Engineer: The target is a lipid/polyisoprenoid-binding YceI-like domain-containing protein from an Acidobacteriota bacterium, possibly just one domain of it: MKRETAFIAAVAIAAALPACEYFDKGPTTPAASPRPGTAALSIAVAPDPLKILWVCPVADTYCYGSLDSTVTVTETAGVGGRVDNVDFTVRDALLGIELTTLHLSSEDIKAKAGTNRIEAMGKLAVRPIVEGYPVKKDIPRPSLNIDISVQVTDDKGNVVKQTKRVPVA

The starting binder is a 114-residue nanobody, numbered sequentially rather than by an antibody scheme: QVQLVETGGGLVQPGGSLRLSCTASGFRFRIFVMTWYRQAPGKQRELVAVISPSGSETNYTDSVRGRFTISRDNTKNMVYLQMNSLKPEDTAVYYCNVLYGDSWGQGTQVTVSS

Co-folded model of the target and the binder:
Amino acid sequence: MKRETAFIAAVAIAAALPACEYFDKGPTTPAASPRPGTAALSIAVAPDPLKILWVCPVADTYCYGSLDSTVTVTETAGVGGRVDNVDFTVRDALLGIELTTLHLSSEDIKAKAGTNRIEAMGKLAVRPIVEGYPVKKDIPRPSLNIDISVQVTDDKGNVVKQTKRVPVA
Amino acid sequence: QVQLVETGGGLVQPGGSLRLSCTASGFRFRIFVMTWYRQAPGKQRELVAVISPSGSETNYTDSVRGRFTISRDNTKNMVYLQMNSLKPEDTAVYYCNVLYGDSWGQGTQVTVSS
């Protein structure tokens, strides 16, 4: 029956990634070329693919997924800025639906990383722990993706957003 | 001790509308993705619609997209399925659940007369 392919009707999953890593190094086709005088961002995640720890309390019928990662944002166009937020959205890979989201405000980022600034050609790293999404203990664990979204207001006043999708192994 | 009670089913002519309700209790409703499934006689239960914990995102199987609308009220622990433009192939017992749940209610029968 093809009804399970309707679960994959999350067409947005297929559109979120470029075709191969070689195109990630050449002229960037999936993302717009950086405008002169505007910050450009890239996102690196370790580990990639992400590893999930399932916590299954004895007194509960559910397990809760937990992800511990290092997210590094790099500015590549020579314009620094303030990191406005970083959002981590855990998604069911088959259905494309949000399971849970961790939002880090500019203040959260300053507390975790010591600064909410990304300097021109600089880097900023945060180490979030994303947790709390439940799955029944006796159900096979779902396939997951993490969408990492970063917003920066650069020193020229431009608002720049970048999103990276990372699979979970 | 998940409890799910479905209501609102009935007999309707093709092209008609029904609104199903699901009352949920016994769990932390607000953190779960909620779903509607249906099962026609002699067929496997199939996913129809899903809604994120906040209600901000929804998805549907292709056969109901544009006709059915899932919604939720986190203050009342309720999930709804508005069904418009009903077709005979929508005839089934409808169930709500948490995504990947294994605790089922009795469901509610929807019959679209052919």

Where do they meet?

Analyst: Every structure and outcome here is a computed prediction, with no laboratory measurement behind it. The site includes a greasy stretch of the target, Leu95, Ile97 and Leu99, among the charged Arg91, Asp92 and Glu98, plus loop residues such as Tyr62 and those from Tyr133 to Pro142. The binder's CDR1 lies against target Pro134, CDR2 against Ile97, and CDR3 reaches Asp92, Leu95 and Lys136.

Engineer: The first trial is L99D, in CDR3. What happens?

Analyst: It is expected to reduce affinity. Binder Leu99 rests against target Leu95, whereas aspartate forms a salt bridge with target Lys136 in a shifted pose. The new charge pair apparently doesn't repay the lost hydrophobic contact. The starting design remains the current lead.

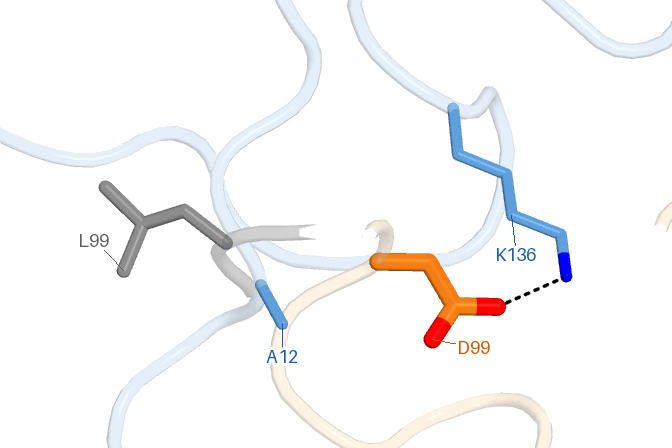
L99D near target Ala12 and Lys136, with the old side chain gray, the new one orange and target residues blue. In every panel, a dashed line is a polar contact in that particular model; the text goes by what most predictions agree on, which may be fewer bonds.

Engineer: What about S52R/L99F/D102Q, across CDR2 and CDR3?

Analyst: That variant is predicted to bind far more weakly. Originally, binder Ser52 touches target Ile97, binder Leu99 touches target Leu95, and binder Asp102 pairs with target Lys136. The variant has no reliable placement, so its contacts can't be read. Added bulk or the lost salt bridge could matter, but no single replacement can be blamed.

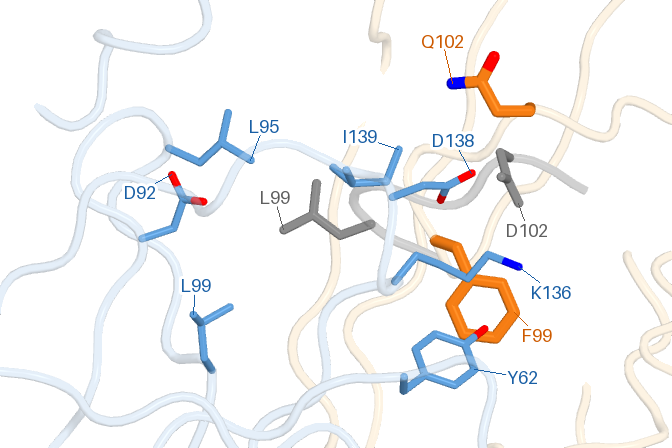
L99F and D102Q laid onto the earlier pose, near target Leu95, Lys136 and Asp138.

Engineer: And I31M/E57Q/L99I, one in each CDR?

Analyst: Together they are expected to reduce affinity sharply. Binder Met31 only grazes target Pro134, where isoleucine packed. Binder Gln57 trades glutamate's salt bridge with target Arg91 for a hydrogen bond, though it also removes a like charge beside target Glu98. Binder Ile99 still meets target Leu95. The pose moves, and the three effects can't be separated.

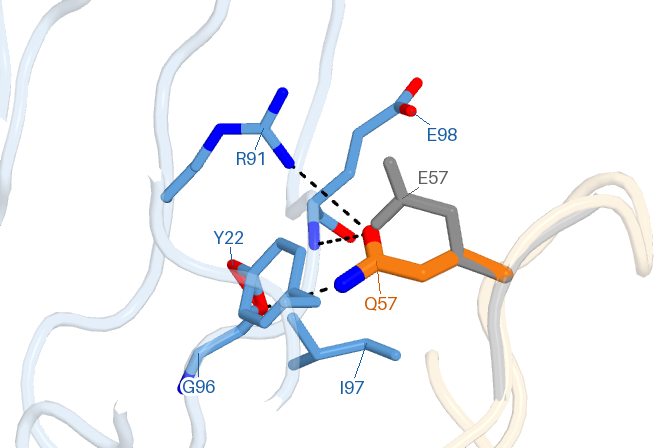
E57Q with target Arg91, Gly96, Ile97 and Glu98.

Engineer: How does V50I fare, in CDR2?

Analyst: It is predicted to be harmless, with no clear gain. Both side chains sit against target Ile97, so the extra carbon finds no new partner. The pose shifts and binder Ile31 loses target Pro134. The replacement isn't kept.

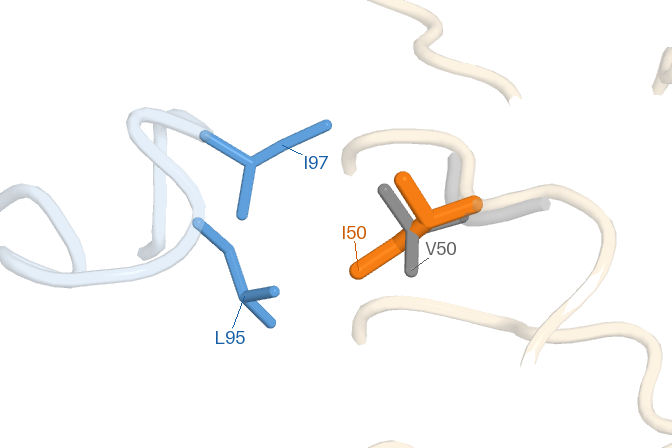
V50I beside target Leu95 and Ile97.

Engineer: Does F32Y, in CDR1, change anything?

Analyst: Predicted affinity stays about level. Binder Phe32 contacts target Tyr62 and Pro134, while tyrosine contacts Tyr133 and Pro134, and binder Ile31 again slips off Pro134. Exchanging one aromatic neighbour for another looks like an even trade, so the current lead stands.

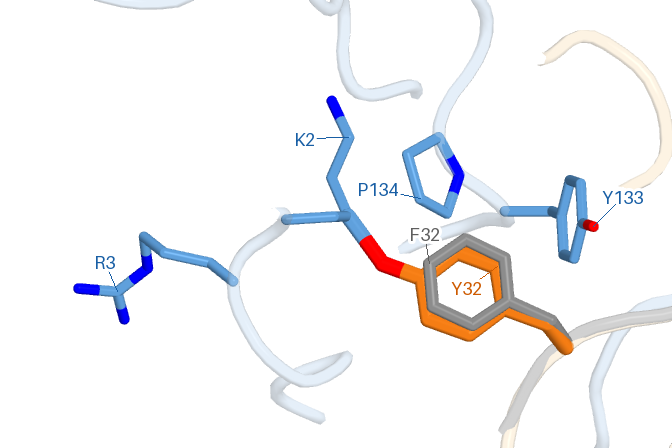
F32Y with target Tyr133 and Pro134.

Engineer: Next comes I31R/F32L/S52N, in CDR1 and CDR2.

Analyst: This set is expected to enhance affinity. Binder Asn52 keeps serine's contact with target Ile97 and adds packing and a hydrogen bond with Glu98, a natural partner for an amide. Binder Leu32 lies on target Tyr133 instead of Tyr62 and Pro134, and binder Arg31 gives up Pro134 to merely brush target Leu99 and Tyr133. The hydrogen bond may help, but the pose also changes and no replacement is isolated. All three enter the current lead.

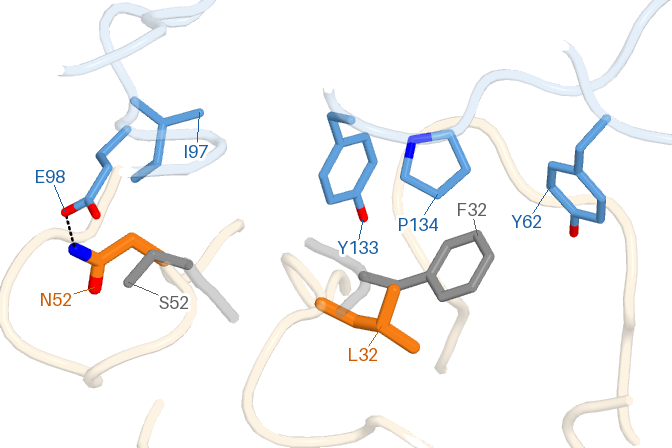
F32L and S52N with target Tyr62, Ile97, Glu98, Tyr133 and Pro134.

Engineer: On that background, what does V33L do in CDR1?

Analyst: It is predicted to be very harmful. In the current lead, binder Val33 nestles against target Leu99 and Tyr133, and its backbone hydrogen-bonds to Tyr133. Leucine keeps all that and adds target Ile97, so the contacts don't explain the loss. The pose shifts, perhaps because there is little spare room.

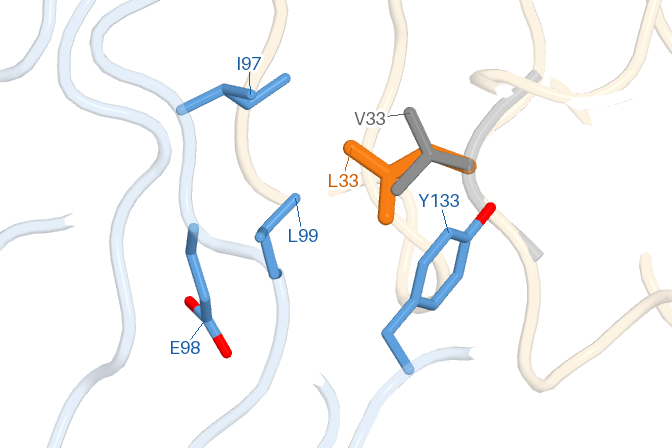
V33L among target Ile97, Leu99 and Tyr133.

Engineer: And L99R, back in CDR3?

Analyst: Weaker binding is predicted. Binder Arg99 retains leucine's contact with target Leu95 and its backbone hydrogen bond to target Tyr133, and gains a salt bridge with Asp92. Binder Val50 and Tyr100 also gain contacts as the pose adjusts. None of that accounts for a decline, though stripping water from a charge beside a greasy patch may be costly.

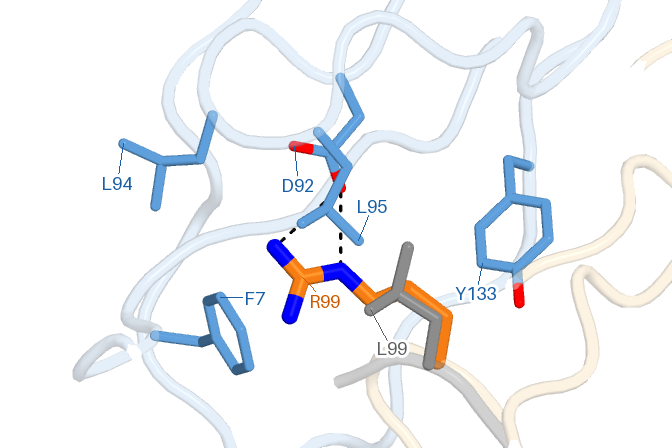
L99R with target Asp92, Leu95 and Tyr133.

Engineer: What comes of V33F/L99D/Y100F?

Analyst: The combination is expected to reduce affinity greatly. No dependable pose emerges. In the current lead, binder Tyr100 hydrogen-bonds to target Asp92, which phenylalanine's side chain cannot do. The variant also enlarges binder Val33 and puts a charge where binder Leu99 meets target Leu95. Any of these could contribute.

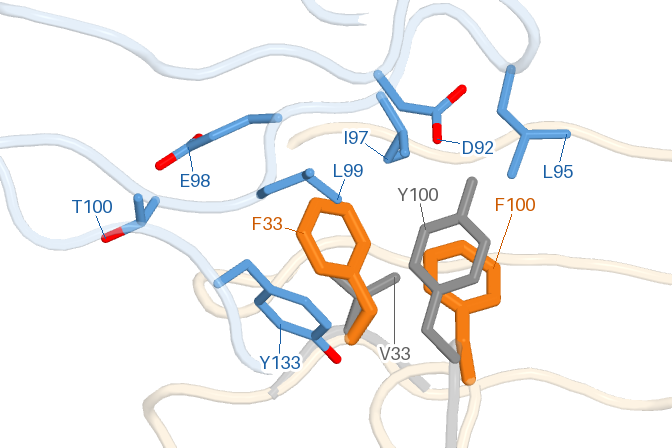
Y100F and V33F laid onto the earlier pose, near target Asp92, Ile97, Leu99 and Tyr133.

Engineer: Take Y100R alone, in CDR3.

Analyst: It is predicted to bind much more weakly. Besides bonding to target Asp92, binder Tyr100 packs against Tyr133, Val135 and Pro142 and shares a backbone hydrogen bond with Lys136. Arginine makes a salt bridge with Asp92 but keeps only Pro142 of the others. Binder Leu32 and Val33 also lose target Tyr133, suggesting that the tyrosine helps seat the wider interface.

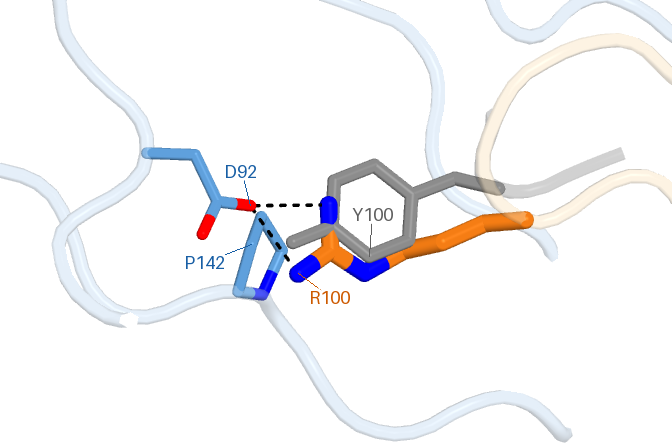
Y100R with target Asp92 and Pro142.

Engineer: What about P53Y/Y100R/D102Q?

Analyst: A large drop in affinity is expected. Binder Tyr53, in CDR2, hydrogen-bonds to target Glu98 and lies along Glu98 to Thr100, where proline hardly made contact. Binder Arg100 pairs with target Asp92 and touches Ile139, while binder Gln102 leaves the Lys136 salt bridge for Asp138 and Ile139. CDR1 again loses target Tyr133. Y100R could suffice for the drop, and its companions don't rescue it.

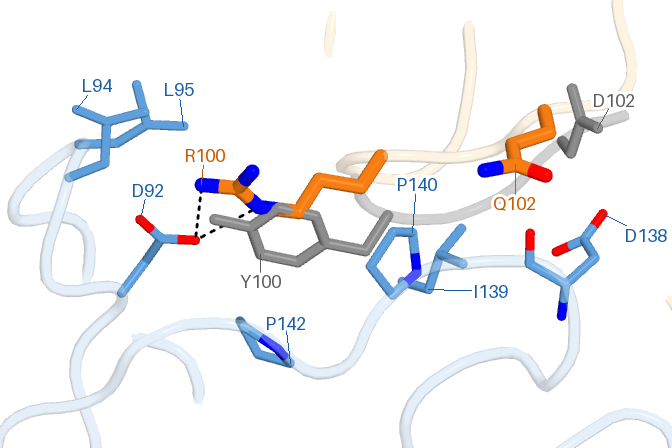
Y100R and D102Q with target Asp92, Asp138, Ile139 and Pro142.

Engineer: How does L99V turn out?

Analyst: The replacement is predicted to be severely harmful. Binder Val99 scarcely reaches target Leu95 and Leu99, and leucine's backbone hydrogen bond to target Tyr133 is gone. Neighbouring binder Tyr100 loses target Tyr133, Val135 and its backbone bond with Lys136. Being hydrophobic seems insufficient here, and leucine's length and shape probably matter too.

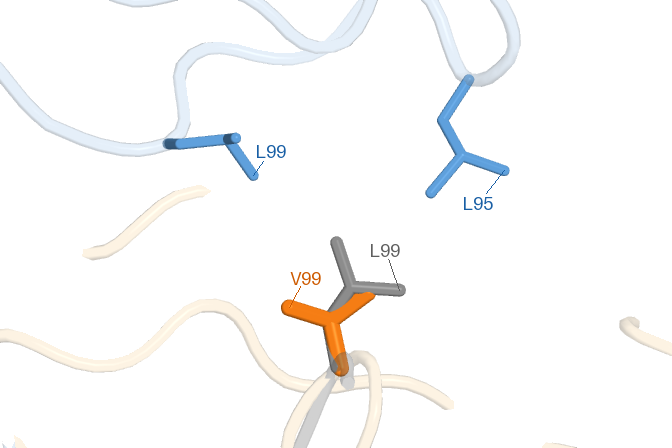
L99V with target Leu95 and Leu99.

Engineer: And R31L/L32H/N52S?

Analyst: These are expected to reduce affinity. Binder Leu31 settles on target Tyr64 and Pro134, and binder His32 on Tyr62 and Pro134 instead of Tyr133. Binder Ser52 lacks asparagine's hydrogen bond to target Glu98, although binder Ser56 gains one. Binder Val33 loses target Tyr133, and binder Asn59 its bond to the target Leu95 backbone. The new contacts apparently fail to compensate, but the cost can't be assigned to one replacement.

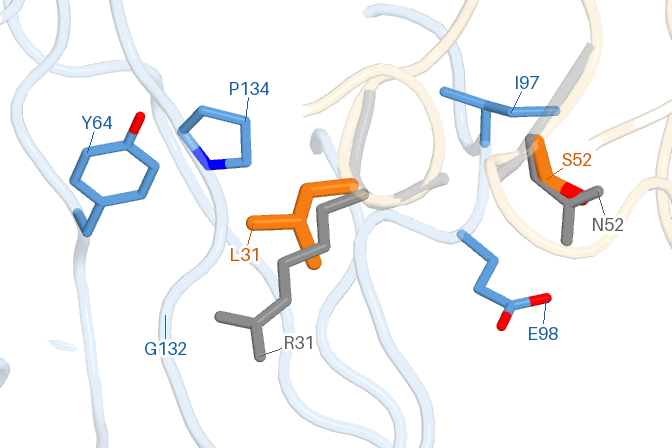
R31L and N52S with target Tyr64, Ile97, Glu98 and Pro134.

Engineer: What does Y100V do?

Analyst: Far weaker binding is predicted. The variant finds no convincing pose. Valine has neither the hydroxyl that binder Tyr100 can offer target Asp92 nor a ring broad enough to span Tyr133, Val135 and Pro142. As with arginine, losing that combination is the likely problem.

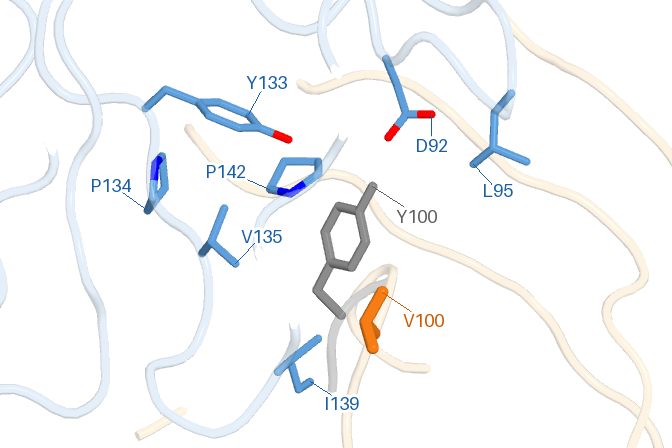
Y100V near target Asp92, Tyr133, Val135 and Pro142.

Engineer: What about L32W, in CDR1?

Analyst: It is predicted to be helpful. Binder Leu32 touches only target Tyr133, whereas tryptophan covers Tyr62, Tyr133 and Pro134. Phenylalanine, tyrosine and histidine each reached just two of these, so the larger ring system plausibly fits this cluster of rings better. Binder Leu99 also gains packing on target Tyr133 as the pose shifts. Trp32 joins the current lead.

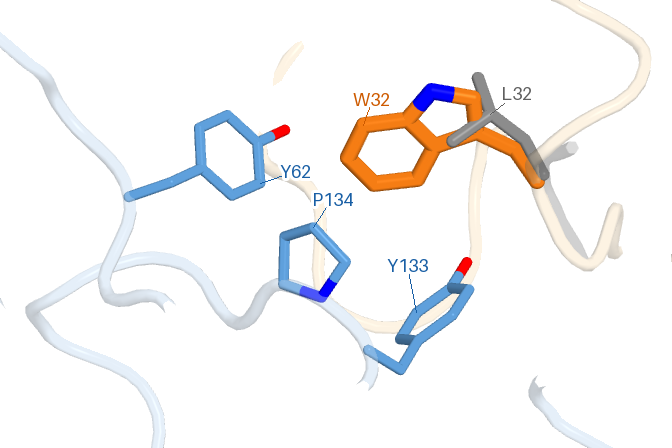
L32W against target Tyr62, Tyr133 and Pro134.

Engineer: And S56T/L99Y/Y100F, across CDR2 and CDR3?

Analyst: That design is predicted to bind a great deal more weakly. Binder Thr56 has no lasting contact, where serine skimmed target Lys2. Binder Phe100 keeps target Tyr133, Val135 and Pro142 but loses Ile139 and the hydrogen bonds with Asp92 and Lys136. Binder Tyr99 takes over bonding to Asp92 and keeps target Leu95, but stops packing on Tyr133. Moving the hydroxyl along by one residue seems a poor substitute, though the replacements aren't tested separately.

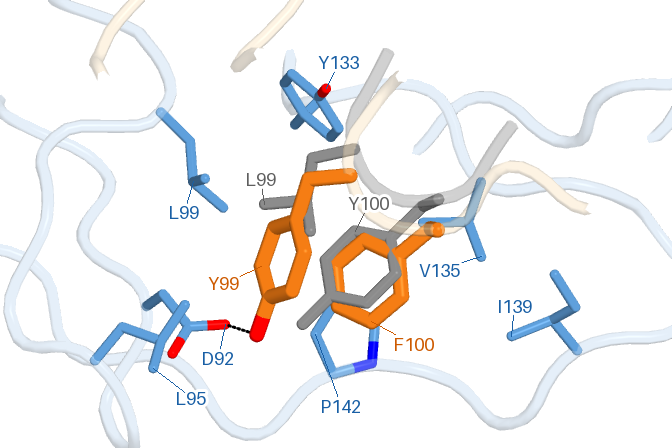
Y100F and L99Y with target Asp92, Leu95, Tyr133, Val135 and Pro142.

Engineer: Which design is best overall?

Analyst: The one carrying I31R/F32W/S52N relative to the start. It is predicted to bind far more tightly than the starting nanobody, with a confidently modelled interface. Its sequence is: QVQLVETGGGLVQPGGSLRLSCTASGFRFRRWVMTWYRQAPGKQRELVAVINPSGSETNYTDSVRGRFTISRDNTKNMVYLQMNSLKPEDTAVYYCNVLYGDSWGQGTQVTVSS

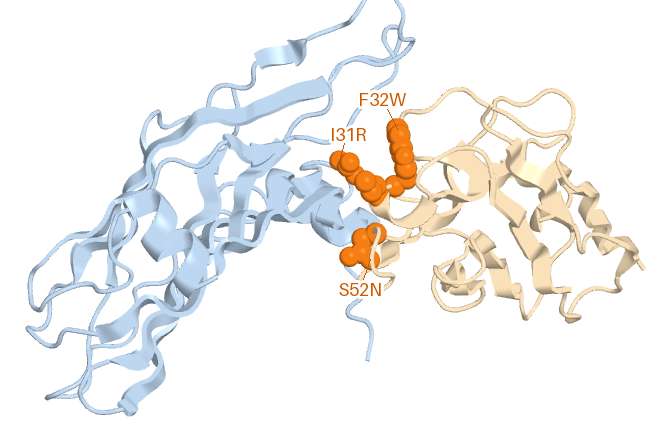
The whole final complex, with the target pale blue, the binder pale orange and side chains that differ from the start as orange spheres.

Engineer: So what does this target want from a binder?

Analyst: The predictions favor close packing around target Tyr133 and the neighbouring greasy stretch. On the binder, that means a broad aromatic, tryptophan, at 32, a compact valine at 33, and leucine at 99 against target Leu95 and Tyr133. At 100 they favor tyrosine, which combines ring packing with a hydrogen bond to target Asp92.

Around that core, binder Leu47 covers target Phe7 and Leu95, and either valine or isoleucine at 50 suits target Ile97. Binder Asn52 bonds to target Glu98, Glu57 pairs with target Arg91, and Asn59 bonds to the target backbone, though their separate worth is untested, as is that of binder Arg31.

The predictions argue against enlarging binder residue 33, shortening or charging 99, and replacing Tyr100. New salt bridges from 99 or 100 repeatedly accompany weaker predicted binding, so an added contact must be weighed against what it displaces.